Interviewer: What is the target, and where does the binder sit?

Designer: It is a DUF370 domain-containing protein from Acidaminococcus. A helical minibinder of 71 residues lies across a hydrophobic patch of strand and helix residues, edged by polar and charged groups. All structures and binding outcomes here are computed; none is measured.

Interviewer: The target sequence is: MYLHVGNNYVVRCDEIIGIFDIRNKRTNIYRFFLKPRLGTDQVIDLTGDFPAASCVVTRDKIILSGISSRTLRKR

The starting binder is: GPLVRQAKAFEKAETAKQRRNILDLMVQYARELGSPASEALADYVEELARNPGKIDPKRLRSVMEAFEASQ

Computed backbone of the complex, before any changes:
């Protein structure tokens, strides 16, 4: 089963480790997990010019999505 | 929940980079929870992460299962 994370990108649900809200840049997930990894080949940015709302963490990659974590978890 | 899912992903991890990323995520997720118990859990994972190759993945999962059951 696949989760659509925006920009026609899908992720296998069984590979998802976590889905996190990253709009608040003061959180530990943003400051100490995501921020150090920005700009590396681990991060796939699907947001283009739009602000990222969430990150979807898989075993291999971290996917930045403009779709909120709340919306993604409901899918 | 999330910590058990992360521990299961650690069991399936194939590279040192994957293992490092999962451990880092576990630490920051536990610290974000903000309780004394979750902060102690984060300290535990940080200590294990000093020697990632020596981590027993099944024991890591058991600890996460016990923590989540207590919450």
């Amino acid at each position: 089963m696949y989760l659509h994370v925006g920009n026609n990108y899908v992720v296998r649900c069984d590979e998802i480790i976590g889905i996190f809200d990253i709009r608040n840049k003061r959180t530990n997930i943003y400051r100490f997990f995501l921020k150090p990894r920005l700009g590396t080949d681990q991060v796939i940015d699907l947001t283009g010019d739009f602000p990222a709302a969430s990150c979807v963490v898989t075993r291999d990659k971290i996917i930045l999505s403009g779709i909120s974590s709340r919306t993604l978890r409901k899918r | 929940g999330p910590l058990v899912r992360q521990a299961k992903a650690f069991e399936k991890a194939e590279t040192a980079k994957q293992r490092r990323n999962i451990l880092d995520l576990m630490v920051q997720y536990a610290r974000e929870l903000g309780s004394p118990a979750s902060e102690a859990l984060a300290d535990y994972v940080e200590e294990l992460a000093r020697n990632p190759g020596k981590i027993d993945p099944k024991r890591l999962r058991s600890v996460m299962e016990a923590f989540e059951a207590s919450q």

Take E32D first. In the binder's second helix, E32 rests against target T27 and hydrogen-bonds to the backbone of target N28. What does shortening it do?

Designer: It gives a large predicted gain and is kept. D32 retains both contacts, packs against target N28, and adds hydrogen bonds to that side chain and the target's I29 backbone. Binder Q28 and Y29 now touch target I29, and binder E14 forms a salt bridge with target R59. The shorter side chain probably positions its carboxylate better for the backbone NH groups.

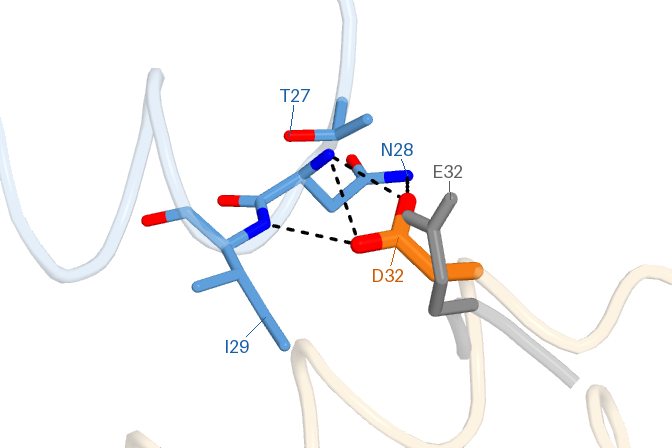
E32D beside target T27, N28 and I29, with the old side chain gray, the new one orange and target residues blue. Throughout, dashed lines are the polar contacts of just the one model drawn; the description keeps to bonds found in a majority of the models.

Interviewer: What about A9L, where the first helix meets target I17?

Designer: It is computed to be strongly unfavorable, with no reliable binding pose. The space probably fits a methyl group but not leucine, so alanine stays.

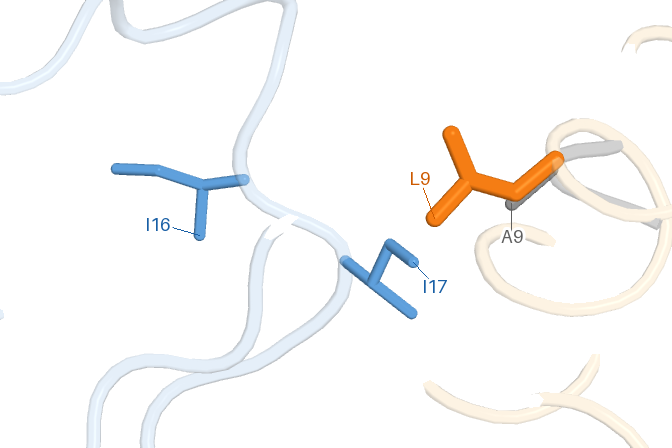
A9L overlaid on the earlier pose, near target I16 and I17.

Interviewer: K17E reverses a charge in the second helix, where the lysine leans on target Q42. What follows?

Designer: The modelled interaction gets stronger, and E17 joins D32 in the best design so far. It still touches Q42, so the contacts don't explain the gain. A negative charge may suit a site containing target R37 and R59.

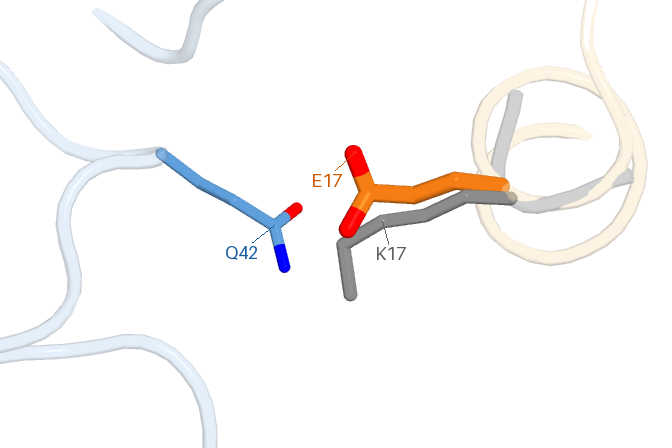
K17E beside target Q42.

Interviewer: Now Q28S with D32S. Binder Q28 touches target N28, I29 and F32, while D32 hydrogen-bonds to the first two.

Designer: The pair is expected to hurt badly and is dropped. No dependable pose emerges. Losing the carboxylate is a plausible cause, but the two effects can't be separated.

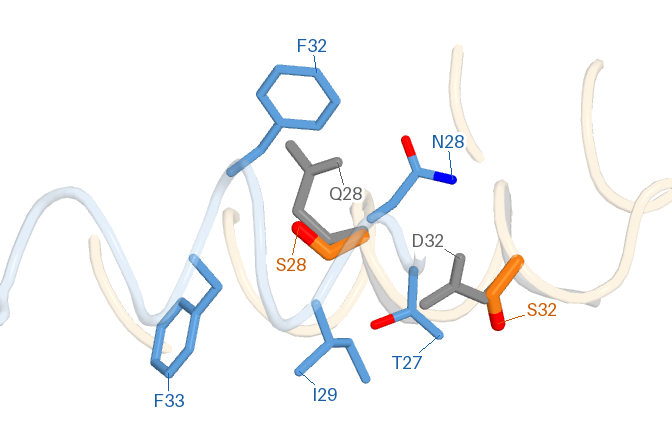
Q28S and D32S overlaid on the earlier pose, near target T27, N28, I29 and F32.

Interviewer: And N21S with D32K? Binder N21 hydrogen-bonds to target R37 and Q42, and D32 to target N28 and I29.

Designer: That is a large predicted loss, with the binder's placement uncertain, so neither is kept. Lysine cannot accept aspartate's hydrogen bonds, and serine may be too short to replace asparagine. Either could be responsible.

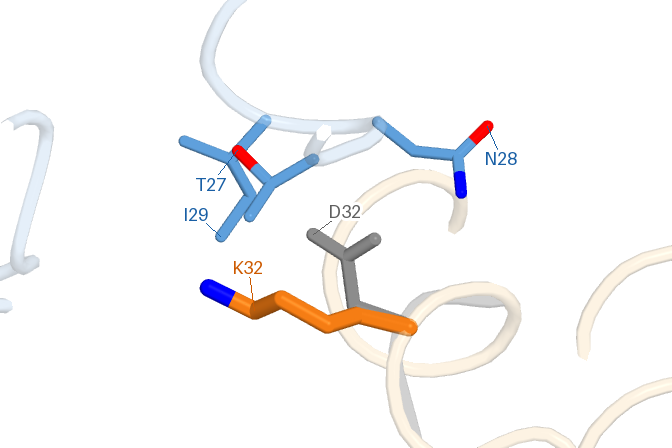
D32K overlaid on the earlier pose, near target T27, N28 and I29.

Interviewer: Y29W enlarges a ring lying against target F20 and I29, while D32E restores glutamate beside target N28. How do they fare together?

Designer: The design underperforms heavily in silico, has no trustworthy pose and is set aside. Glutamate probably gives up the earlier gain, which leaves tryptophan's own effect unknown.

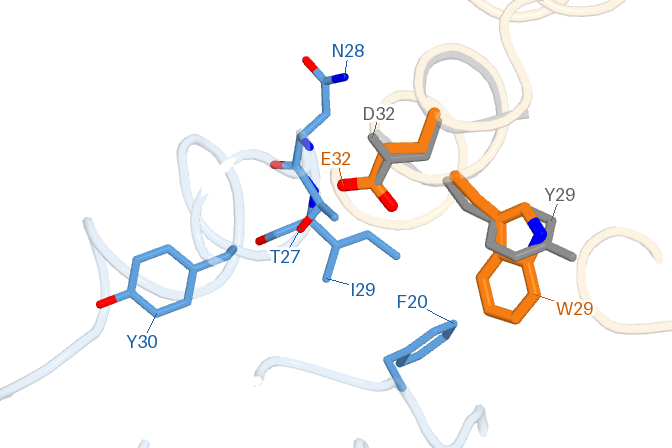
Y29W and D32E overlaid on the earlier pose, near target F20, T27, N28 and I29.

Interviewer: What does Q28Y do alone, replacing the glutamine against target N28, I29 and F32?

Designer: The modelled interaction gets much weaker, and tyrosine is rejected. Without a credible pose, I can only infer that a rigid ring is too bulky here.

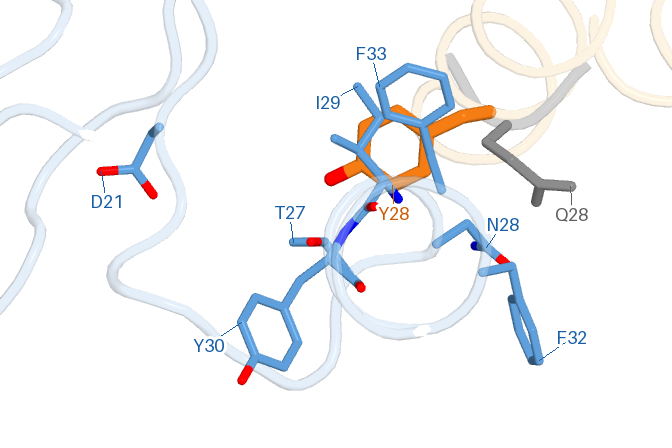
Q28Y overlaid on the earlier pose, near target N28, I29, F32 and F33.

Interviewer: Back in the first helix, R5 lies against target I17. What about R5M?

Designer: It is computed to be highly unfavorable, leaving no clear pose, so arginine stays. The I17 contact doesn't explain this, since methionine can also pack against isoleucine. Arginine's charge or its role within the binder may matter.

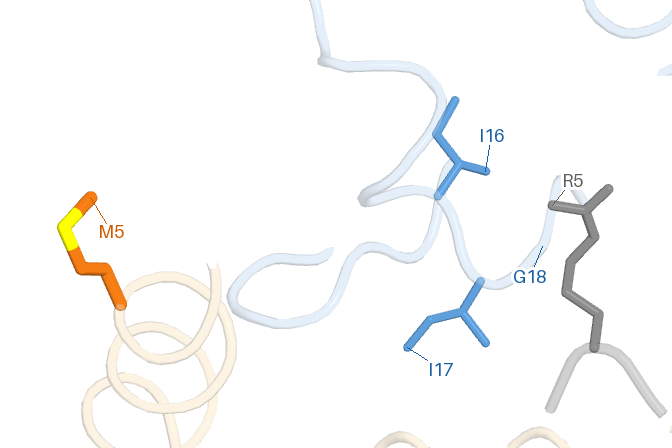
R5M overlaid on the earlier pose, near target I16, I17 and G18.

Interviewer: Q28T and Y29M change neighbors that between them touch target F20, N28, I29 and F32. What is the result?

Designer: A large predicted loss, with no convincing placement, and both are discarded. Branched threonine tends to suit helices poorly, and methionine lacks a ring to set against target F20. Either might contribute.

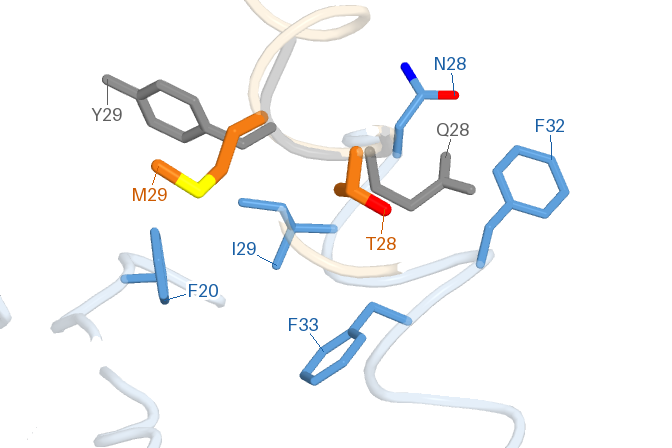
Q28T and Y29M overlaid on the earlier pose, near target F20, N28, I29 and F32.

Interviewer: Consider E14K with Q28A. Binder E14, in a loop, now only grazes target R59, and Q28 meets target N28, I29 and F32.

Designer: This outperforms the best design so far in silico, and both carry forward. K14 has no steady partner on the target, while A28 still touches N28 and I29. Binder D24 shifts its packing from target F33 to R37, and binder Y29 leaves target I29. Small, helix-favoring alanine may fit more easily, but neither substitution can take the credit alone.

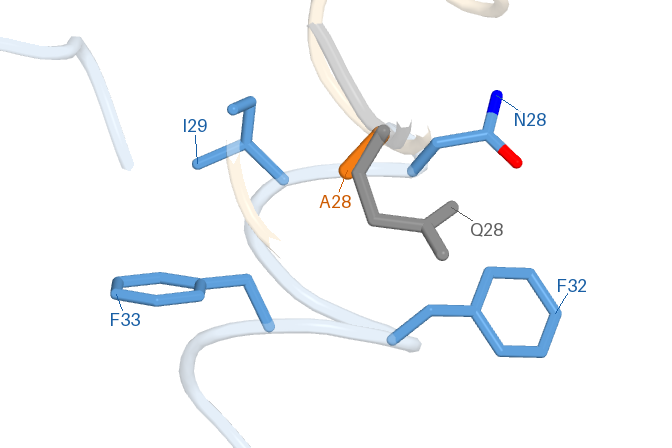
Q28A beside target N28, I29, F32 and F33.

Interviewer: What about D24S with D32S? Binder D24 forms a salt bridge with target R37, and D32 hydrogen-bonds to target N28 and I29.

Designer: They are expected to hurt greatly, so both aspartates stay. S24 makes just a hydrogen bond to R37, and S32 hardly reaches target N28, which also loses its contacts with binder A28 and R31. Two polar anchors seem to weaken at once.

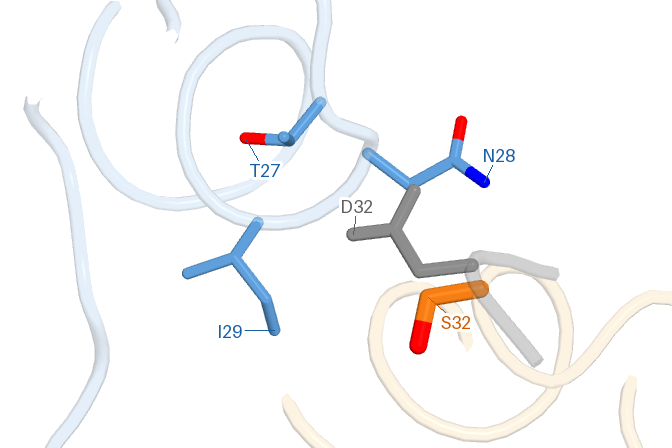
D32S beside target T27, N28 and I29.

Interviewer: Q6F and R31L put hydrophobic side chains where the binder touches target I17 and N28, respectively. What happens?

Designer: Predicted binding is about the same, and neither is adopted. F6 reaches target I17 and F20, and L31 still touches N28. Binder Y29 loses F20, and binder R5 trades packing on I17 for a hydrogen bond to its backbone. Binder E17 also sits near the like-charged target D41. These changes may cancel out.

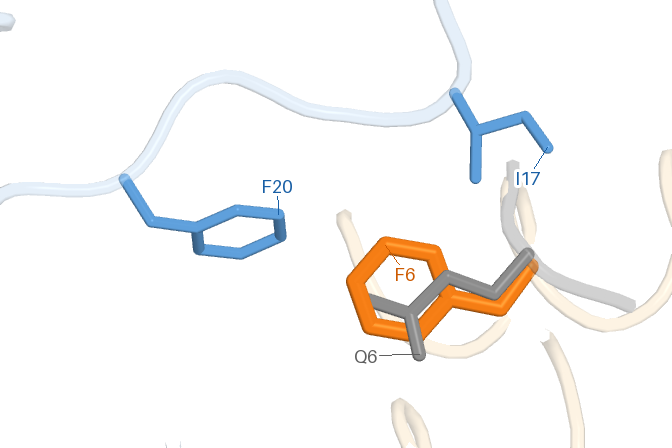
Q6F beside target I17 and F20.

Interviewer: And D24E with A66R? Binder D24 pairs with target R37, while A66, in the fourth helix, has no lasting target contact.

Designer: The pair is computed to be roughly neutral and is not kept. E24 holds the salt bridge without the packing, R66 finds no steady target partner, and binder E17 loses target Q42. Either acid can apparently serve R37.

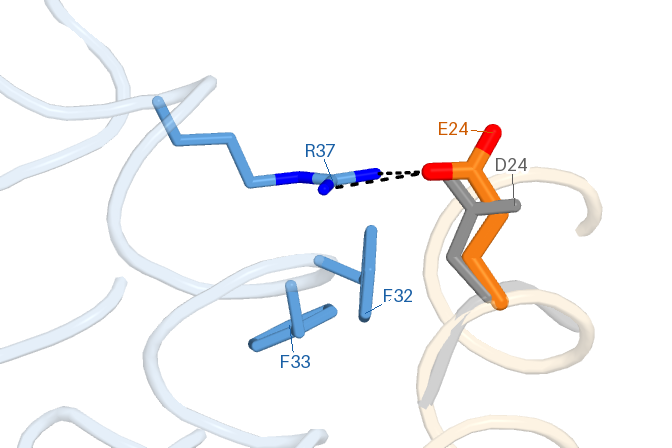
D24E beside target F32, F33 and R37.

Interviewer: Suppose D24E comes with A28Q, changing the partner of target R37 and the alanine against target N28 and I29.

Designer: The modelled interaction gets weaker, so D24 and A28 remain. E24 lies on target F33 and loses the salt bridge. Binder Q28 regains target F32 and binder Y29 regains target I29, but binder E17 and R31 lose their contacts. Two longer side chains a helical turn apart may together disturb the pairing with R37.

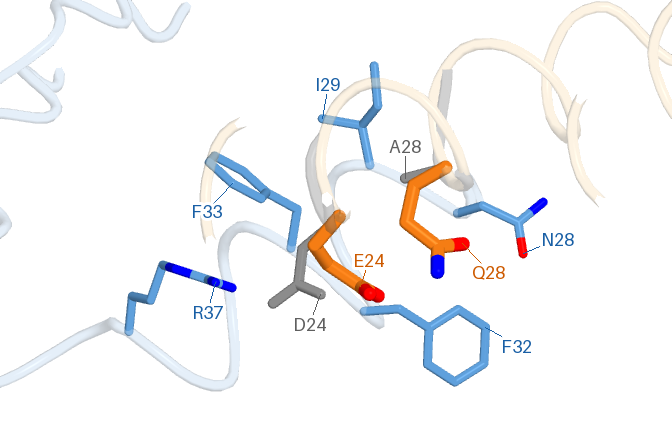
D24E and A28Q beside target N28, I29, F32, F33 and R37.

Interviewer: E17L removes the binder's charge next to target Q42. Does that matter?

Designer: The prediction hardly moves, and glutamate stays. Leucine touches Q42 too. That suggests the K17E gain came more from removing lysine than from adding a negative charge.

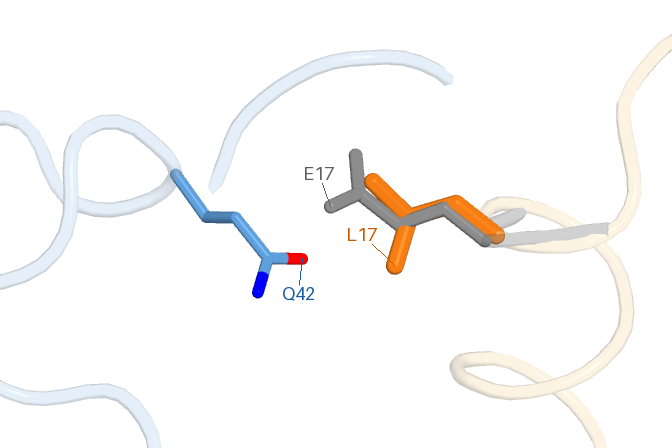
E17L beside target Q42.

Interviewer: In the second helix, Q18 hydrogen-bonds to target D60. What does Q18D do?

Designer: It is a predicted loss, so glutamine is retained. D18 touches D60 without the hydrogen bond, probably because it lacks the amide donor, and the two acids may repel.

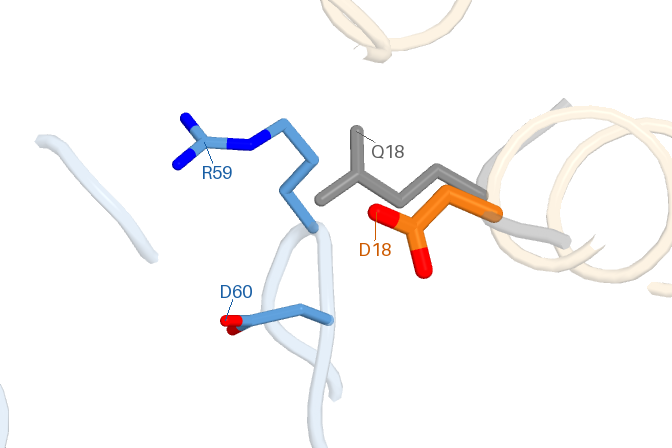
Q18D beside target R59 and D60.

Interviewer: Which design ranks highest overall?

Designer: The one carrying E14K, K17E, Q28A and E32D. It far outperforms the start in silico, and its interface is confidently predicted.

Its sequence is: GPLVRQAKAFEKAKTAEQRRNILDLMVAYARDLGSPASEALADYVEELARNPGKIDPKRLRSVMEAFEASQ

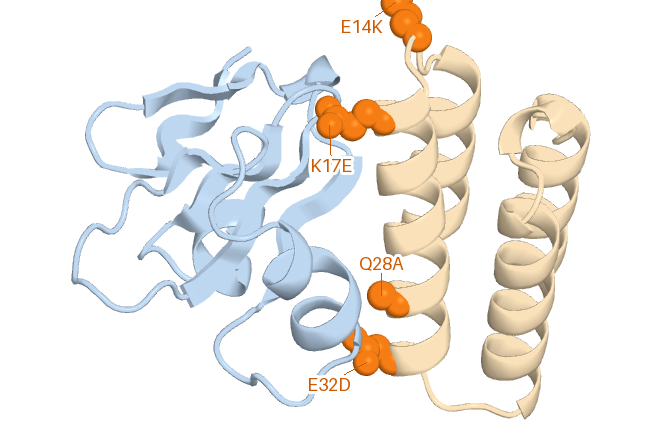
The whole final complex, with the target pale blue, the binder pale orange and side chains that differ from the start as orange spheres.

Interviewer: What does this target want from a binder?

Designer: The predictions favor a hydrophobic center with polar anchors, mostly on the binder's second helix. Binder R5, Q6, A9 and I22 surround target I17, while binder L25 and Y29 cover target F20, with L25 also on target F33. The clearest preference is aspartate at binder position 32, accepting hydrogen bonds from target N28 and I29. The favored design also has an acid at 24 paired with target R37, and amides at 18 and 21 for hydrogen bonds to target D60, R37 and Q42.

On the binder, the predictions favor keeping arginine at 5 and alanine at 9, with alanine at 28 supported only alongside E14K. Position 17 accepts glutamate or leucine. They argue against lysine there, bulky replacements at 9 or 28, aspartate at 18, and giving up the short carboxylate at 32.